User: The target is a uromodulin-like protein from Osteoglossocephalai.
Target sequence: ASPSRCLDPCLHYTALDDAWRSTDFDAVSGPRMCDSQRNWHGWYRLFLNNASVQMPERCVEKYKCGTDAPVWLTAPHPTTGDGVVEYGVCGSWTQGCCHFALSPILVKACLGNYYVYKFVSTAACNLAYCADSDKPHISW
Starting minibinder: PDVEGMTIGELEALRRRLEARKRELEILADPAWKQGDLAEFNRHFAEHDRVRDRLVEVERRLRELQ

The predicted pose of the binder on its target:
């Protein structure tokens, strides 16, 4: 078996750098992005234009993050002592911030002030995980 | 239908009809989501997506004419 099955996700993740995932990206016109059709495998780290970022911990206005219903993290991210933690996520839409309650994801806090995520299908195509443009992390 | 030949009045009427249809689909989709019926939800949301695409076209054309 490959050692990759036991690897620390803080060191073995896929970088996800999609400008459209930004909480500042307006999805009112143009193609809508969705996270239901992607083959999610392993762990991911979010970037916007090469800057390390995180999921928003706040409700995000509908039609942001390149999609109709932006998906945000319903509790503050973990600390490095917490290990791998399961988190609820919500999609904001017409009936409020948690109009869509989604399957939970796994999150791990990493040394160096960043997070990694084990994402799953959003189940519906007009939902996508957001990257918070208001909270860039500067690596040291 | 082709928005390029429509008058401003026709475009505004179409926009109102599409906005009403979009809201109707949101209402139809919500119970399906709450019940876990993803097939039904996705059928309504596929049509919602088509209506949204038509609204984008109508709004673009209205901006061009105004």
């Amino acid at each position: 078996a490959s050692p990759s099955r036991c690897l620390d996700p803080c060191l073995h993740y896929t970088a996800l750098d999609d400008a459209w995932r930004s909480t500042d990206f307006d999805a009112v016109s143009g193609p809508r992005m969705c996270d239901s059709q992607r083959n999610w495998h392993g762990w991911y780290r979010l970037f916007l234009n090469n800057a390390s970022v995180q999921m928003p911990e706040r409700c995000v206005e509908k039609y942001k993050c390149g999609t109709d219903a932006p998906v945000w993290l319903t509790a503050p991210h973990p600390t490095t002592g917490d290990g791998v933690v399961e988190y609820g996520v919500c999609g904001s839409w017409t009936q409020g911030c948690c109009h869509f309650a989604l399957s939970p994801i796994l999150v791990k806090a990493c040394l160096g002030n960043y997070y990694v995520y084990k994402f799953v299908s959003t189940a519906a195509c007009n939902l996508a995980y957001c990257a918070d443009s208001d909270k860039p992390h500067i690596s040291w | 239908p082709d928005v390029e030949g429509m008058t401003i009045g026709e475009l505004e009427a179409l926009r109102r009809r599409l906005e009403a249809r979009k809201r109707e689909l949101e209402i139809l989709a919500d119970p399906a989501w709450k019940q876990g019926d993803l097939a039904e939800f996705n059928r309504h949301f596929a049509e919602h997506d088509r209506v949204r695409d038509r609204l984008v076209e109508v709004e673009r054309r209205l901006r061009e004419l105004q």

Expert: All structures here, and all verdicts on whether a change strengthens, weakens or maintains binding, come from computation rather than measurement.

User: What happens on changing the binder's aspartate 53 to serine?

Expert: The replacement is predicted to be neutral. It removes a negative charge from helix 3, but neither version settles into a reliable position on the target, so there are no contacts to compare. The starting design remains the current lead.

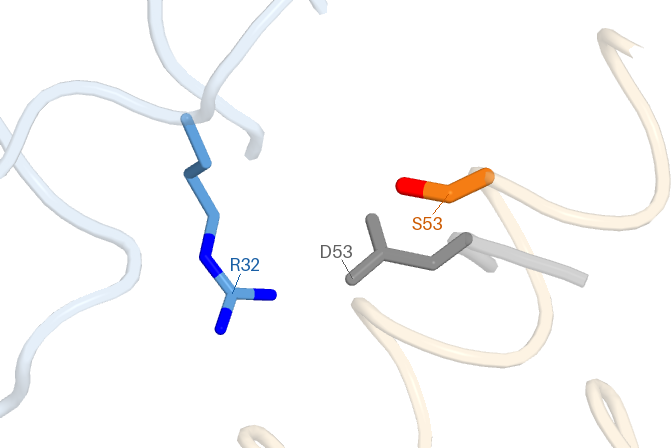
Aspartate 53 to serine near the target's Arg32, with the old side chain gray, the new one orange and target residues blue. Each close-up shows one of several predicted models, with close polar atoms joined by dashes; the description keeps to bonds found in a majority of the models.

User: And tryptophan 33 to leucine?

Expert: This is predicted to be deleterious, so Trp33 stays. Leucine gives helix 2 less hydrophobic surface than the broad indole ring, which may matter, but with both placements uncertain, no specific contact explains the decline.

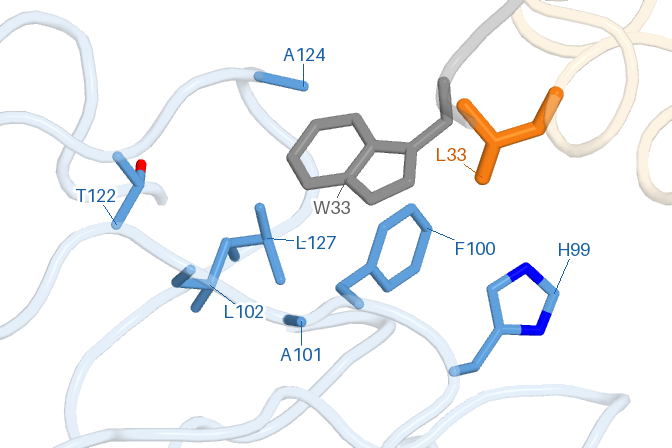
Tryptophan 33 to leucine, with target residues including Phe100, Ala124 and Leu127.

User: What about aspartate 53 to phenylalanine?

Expert: The predicted effect is neutral, and Asp53 is kept. An aromatic ring here does no more than serine to give the binder a definite place on the target.

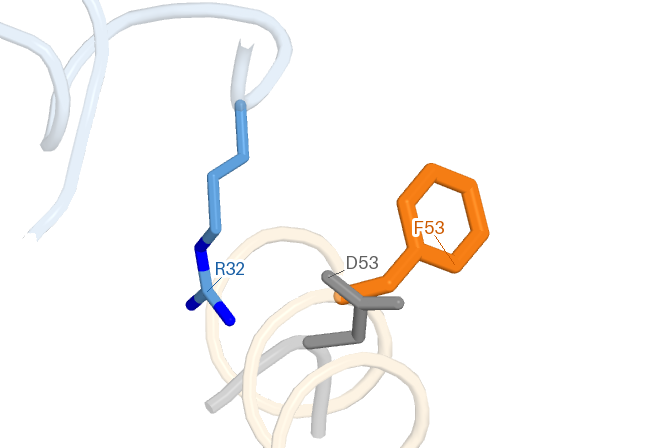
Aspartate 53 to phenylalanine, beside the target's Arg32.

User: How does phenylalanine 41 to asparagine fare?

Expert: It is predicted to be strongly beneficial, and this design becomes the current lead. With Phe41 in helix 3, the binder has no dependable binding mode. Now it has one, in which Asn41 hydrogen-bonds to the target's Asn126. An amide can both donate and accept hydrogen bonds, so it probably suits this polar neighbor better than a bulky hydrocarbon ring does.

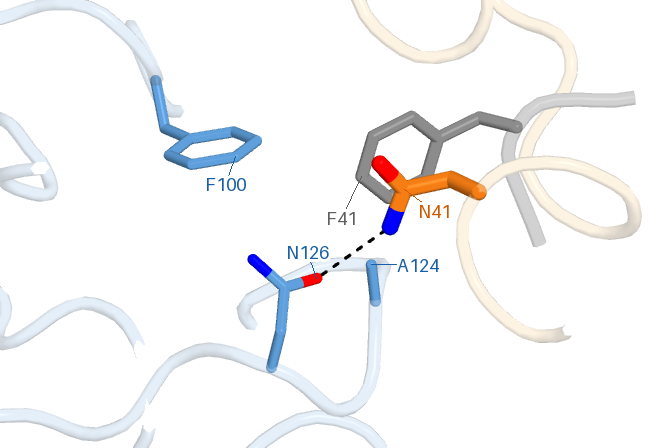
Phenylalanine 41 to asparagine, with the target's Phe100, Ala124 and Asn126.

User: From there, what does asparagine 41 to histidine do?

Expert: That replacement is predicted to be deleterious. His41 rests against the target's Phe100 instead of bonding to Asn126. The binder's Asn42 gains contact with the target's Ala124, and its Asp49 and Arg52 with the target's Arg32. However, the binder's Glu26 loses its links to the target's Lys62, Tyr63 and Gln95. A ring at position 41 seems to shift the binder at the expense of those bonds, and Asn41 is retained.

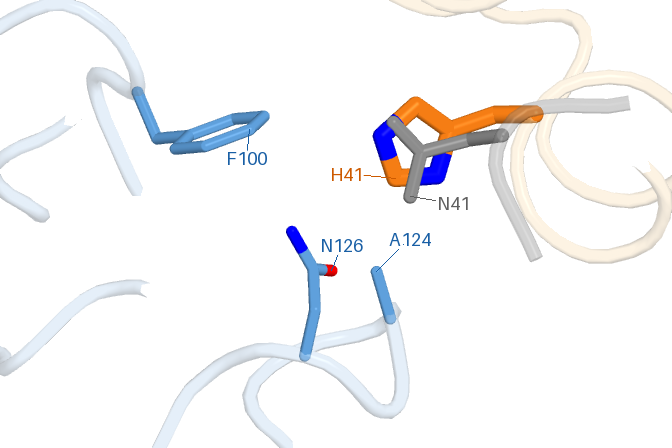
Asparagine 41 to histidine, with the target's Phe100, Ala124 and Asn126.

User: What comes of glutamate 26 to tryptophan?

Expert: The prediction is strongly deleterious. In the current lead, Glu26 in helix 1 forms a salt bridge with the target's Lys62, hydrogen-bonds to Tyr63, lies against Trp93 and makes a backbone hydrogen bond with Gln95. With tryptophan, the binder can no longer be placed reliably. Losing the charge and adding bulk could both contribute. Glu26 stays.

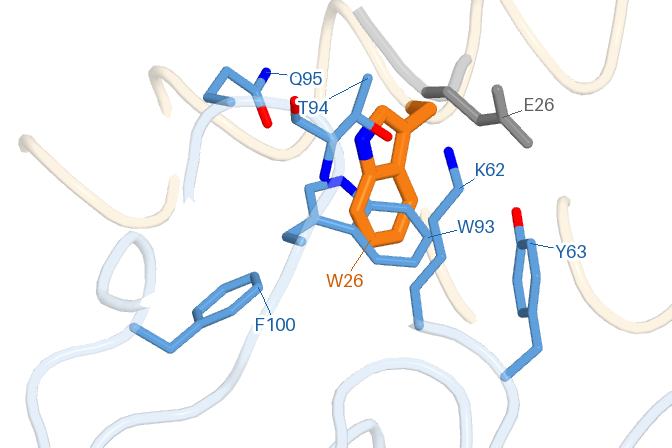
Glutamate 26 to tryptophan, laid onto the earlier pose, with the target's Lys62, Tyr63, Trp93 and Gln95.

User: And phenylalanine 45 to methionine?

Expert: This round is predicted to be highly deleterious, leaving the current lead unchanged. Phe45, in helix 3, nestles among the target's Asp68, Trp93, Phe100 and Asn126, whereas the methionine variant has no well-defined position. Methionine is hydrophobic too, but its flexible chain probably cannot stand in for a flat ring among aromatic neighbors.

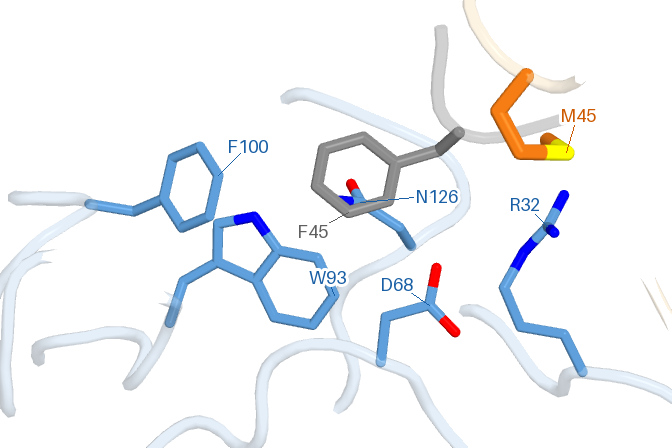
Phenylalanine 45 to methionine, with the target's Arg32, Asp68, Trp93, Phe100 and Asn126.

User: How about phenylalanine 45 to tyrosine?

Expert: Tyrosine is also predicted to be strongly deleterious. The ring survives, yet the docking becomes uncertain. The space by the target's Trp93 and Phe100 may have no room for the added hydroxyl, or no well-placed partner for it. Being aromatic is apparently not enough, and Phe45 remains.

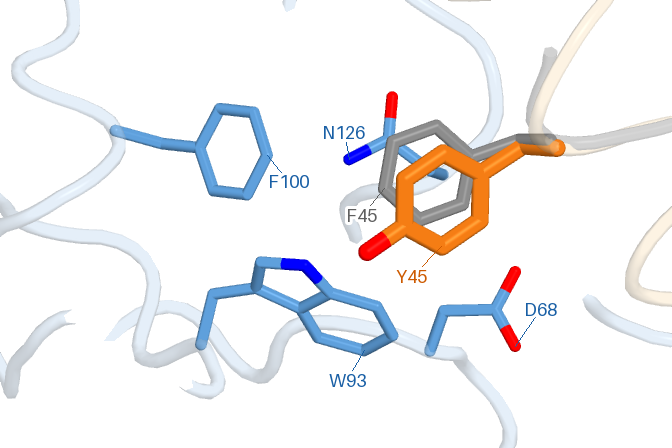
Phenylalanine 45 to tyrosine, laid onto the earlier pose, with the target's Asp68, Trp93, Phe100 and Asn126.

User: What is the effect of arginine 52 to lysine?

Expert: It is predicted to be severely deleterious. Arg52, in helix 3, hydrogen-bonds to the backbone of the target's Ala27 and leans on Tyr63, despite the like charge of Arg32 nearby. Lysine keeps the Ala27 bond and adds a salt bridge to the target's Asp68, but gives up Tyr63. Elsewhere, the binder's Glu26 loses its bonds with the target's Lys62 and Gln95, and the binder's Leu38 leaves the target's Ala123. Arginine's flat guanidinium group may help hold the whole binder in register, so a new salt bridge need not mean a net gain. Arg52 is kept.

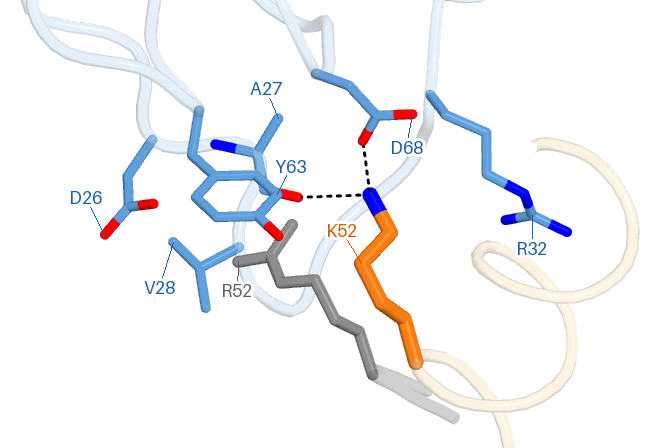
Arginine 52 to lysine, with target residues including Ala27, Arg32, Tyr63 and Asp68.

User: What about phenylalanine 45 to alanine?

Expert: A strongly deleterious effect is predicted, and the current lead stands. No trustworthy binding mode remains. A methyl group would leave most of the space between the target's Asp68, Trp93, Phe100 and Asn126 unfilled, which is the likely cause.

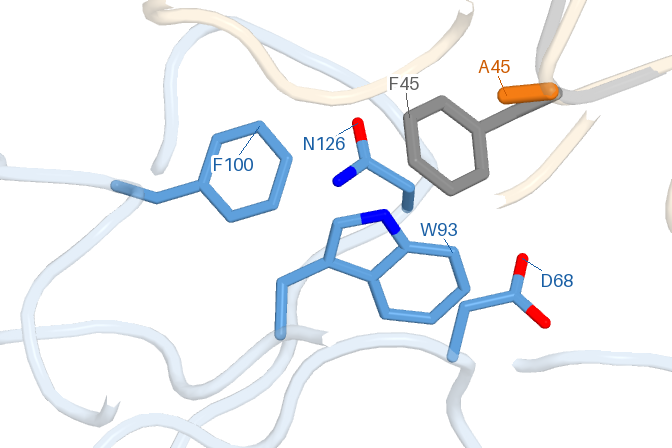
Phenylalanine 45 to alanine, laid onto the earlier pose, with the target's Asp68, Trp93, Phe100 and Asn126.

User: And aspartate 30 to tryptophan?

Expert: This replacement is predicted to be highly deleterious. Asp30, in helix 2, touches the target's His99 and hydrogen-bonds to it. Tryptophan lies against both His99 and Gln95 but makes no such bond. The binder's Arg52 gains contact with the target's Arg32, while its Glu26 loses the backbone bond to Gln95. The extra surface seems a poor trade for these polar links, so Asp30 stays.

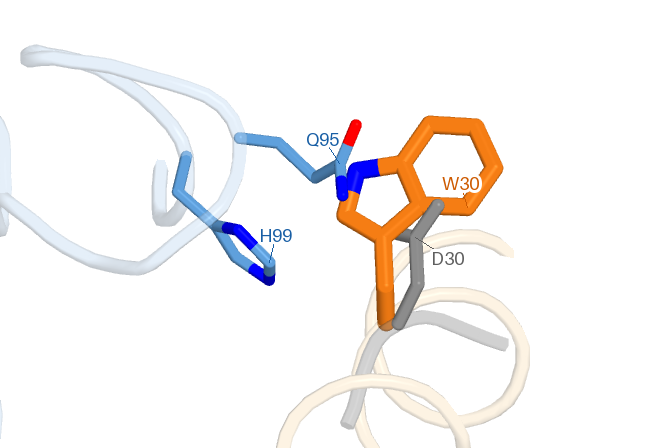
Aspartate 30 to tryptophan, with the target's Gln95 and His99.

User: What does leucine 38 to alanine do?

Expert: It is predicted to be beneficial, and the variant, carrying Asn41 and Ala38, becomes the current lead. Leu38 in helix 3 sits against the target's Ala123, which alanine only grazes. The binder's Trp33 now reaches Ala123, and its Asp53 gains a hydrogen bond to the backbone of the target's Gly30. The smaller side chain plausibly lets the binder settle more snugly, and alanine is well suited to a helix.

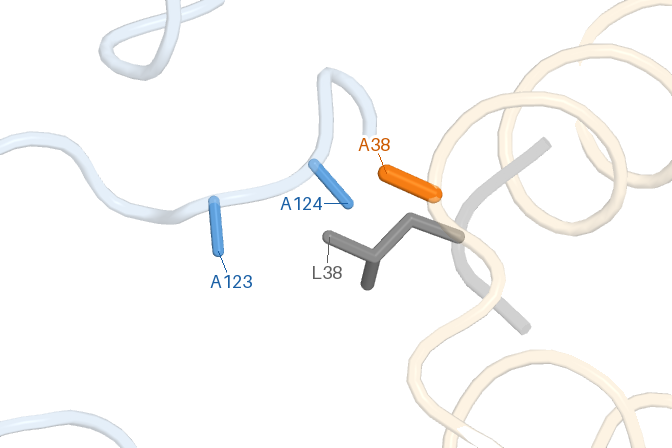
Leucine 38 to alanine, with the target's Ala123 and Ala124.

User: In this design, how does phenylalanine 45 to asparagine turn out?

Expert: The outcome is predicted to be strongly deleterious, and Phe45 is retained. The binder loses its defined placement. A small polar amide presumably cannot replace the ring's close fit against the target's Trp93 and Phe100, so the replacement that helps at position 41 does not transfer one helical turn along.

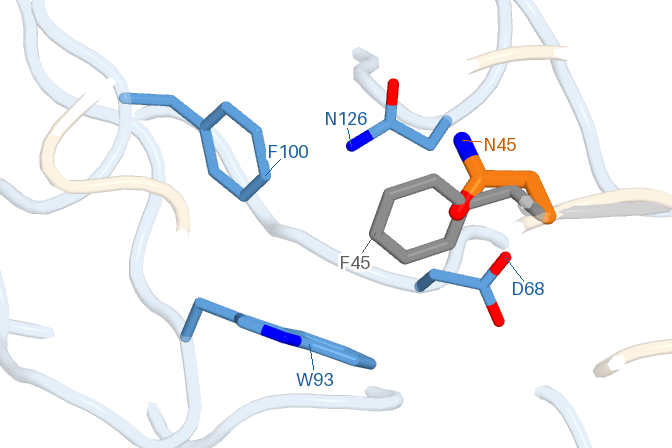
Phenylalanine 45 to asparagine, laid onto the earlier pose, with the target's Asp68, Trp93, Phe100 and Asn126.

User: What happens with histidine 48 to glutamate?

Expert: Glutamate is predicted to be severely deleterious. His48, in helix 3, hydrogen-bonds to the target's Tyr63 and presses against both Tyr63 and Trp93. The variant cannot be positioned with any certainty. It lacks a ring to meet those aromatics, and its negative charge may be unwelcome near the target's Asp68. His48 stays.

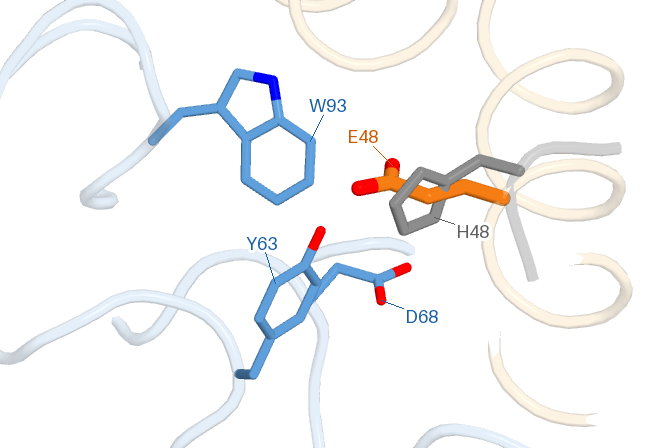
Histidine 48 to glutamate, laid onto the earlier pose, with the target's Tyr63, Asp68 and Trp93.

User: And phenylalanine 45 to methionine, now with Ala38 present?

Expert: Again it is predicted to be highly deleterious. Phe45 occupies the same site by the target's Trp93 and Phe100, and methionine again leaves the docking unresolved. Ala38 does not appear to ease the need for that ring, and the current lead holds.

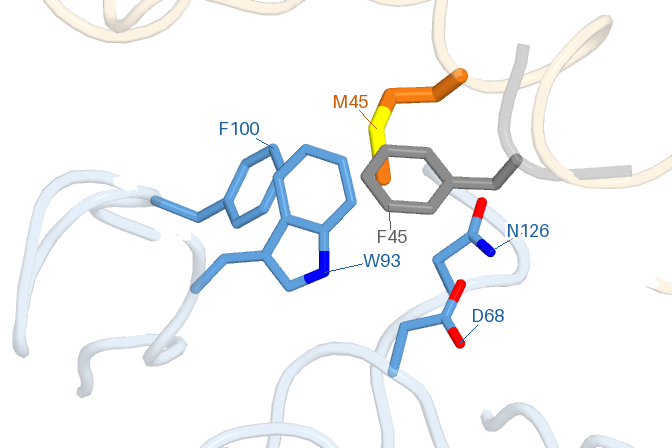
Phenylalanine 45 to methionine, with the target's Asp68, Trp93, Phe100 and Asn126.

User: What about leucine 28 to histidine?

Expert: The predicted effect is deleterious, so Leu28 is kept. It lies in a binder loop and only brushes the target's Gln95, while histidine makes no consistent contact. So small a difference does not readily explain the result, though an effect on the loop's shape is possible.

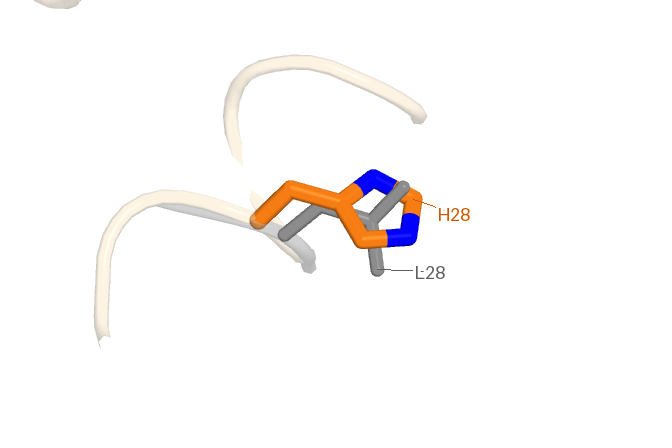
Leucine 28 to histidine, with no target residue close enough to be drawn.

User: How does glutamate 26 to asparagine compare?

Expert: It is predicted to be strongly deleterious. In the current lead, Glu26 pairs with the target's Lys62, hydrogen-bonds to Tyr63, makes backbone bonds with Trp93 and Gln95, and fits against Trp93 and Thr94. Asparagine, shorter and uncharged, yields no reliable complex. Since tryptophan also fares badly, the position probably needs glutamate's charge and reach. Glu26 remains.

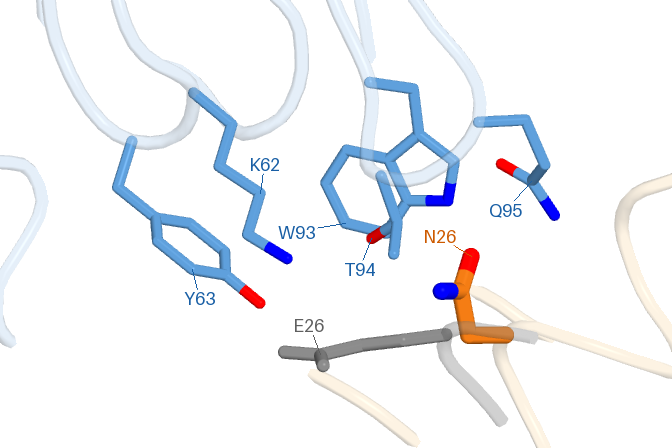
Glutamate 26 to asparagine, laid onto the earlier pose, with the target's Lys62, Tyr63, Trp93, Thr94 and Gln95.

User: And aspartate 53 to tryptophan?

Expert: This round is predicted to be deleterious, and Asp53 stays. Aspartate touches the target's Ser29, bonds to the Gly30 backbone and forms a salt bridge with Arg32. Tryptophan spreads over Val28, Ser29 and Gly30 without either polar link. The binder's Glu26 also loses its bonds to the target's Tyr63 and Trp93, and the binder's Ile27 its backbone bond to Gln95. Serine and phenylalanine are neutral here in the starting design, perhaps because the carboxylate only pays off once the binder is seated.

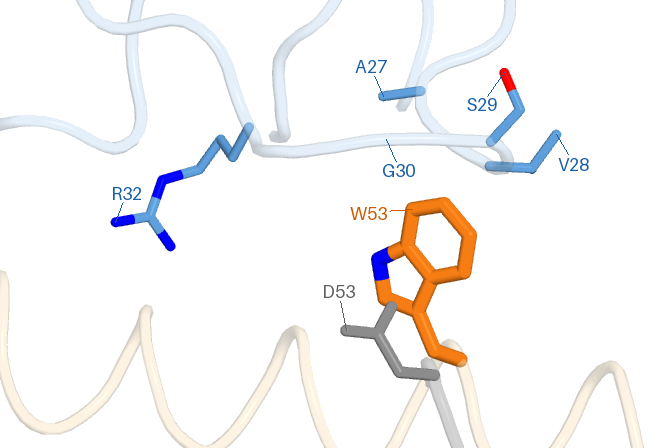
Aspartate 53 to tryptophan, with the target's Ala27, Val28, Ser29, Gly30 and Arg32.

User: Which design is best overall?

Expert: The one combining phenylalanine 41 to asparagine with leucine 38 to alanine. It is predicted to bind far better than the start, with a confidently modelled interface.
Final sequence: PDVEGMTIGELEALRRRLEARKRELEILADPAWKQGDAAENNRHFAEHDRVRDRLVEVERRLRELQ

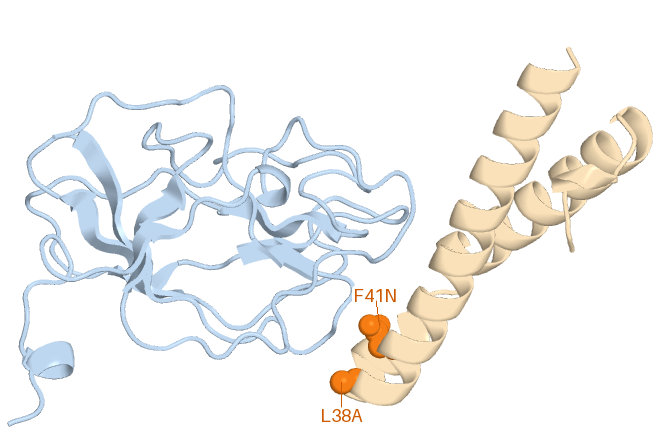
The final complex, with the target pale blue, the binder pale orange and side chains that differ from the start as orange spheres.

User: So what does this target want from a binder?

Expert: The predictions favor a close aromatic fit surrounded by polar bonds, on a site made almost entirely of target loops. The binder's position 45 needs phenylalanine against the target's Trp93 and Phe100, with methionine, tyrosine, alanine and asparagine all strongly disfavored. Nearby, the binder's His48 and Arg52 offer flat, hydrogen-bonding groups alongside the target's Tyr63.

Acidic binder residues are favored around this center: Glu26 for the target's Lys62 and Tyr63, Asp30 for His99, and Asp53 for Arg32. The binder's Asp49 also pairs with Arg32, and its Asn42 bonds to the target's Cys125 backbone, though neither is tested by replacement.

Position 41 does best with a small amide facing the target's Asn126, and position 38 with alanine, which seems to leave room for the binder's Trp33 to cover the target's Phe100, Ala123, Ala124 and Leu127.

The predictions argue against trading the polar anchors for bulky rings, putting an acid at position 48, or assuming that a similar side chain will do. An added local contact tends not to pay when bonds elsewhere, especially those of the binder's Glu26, are lost.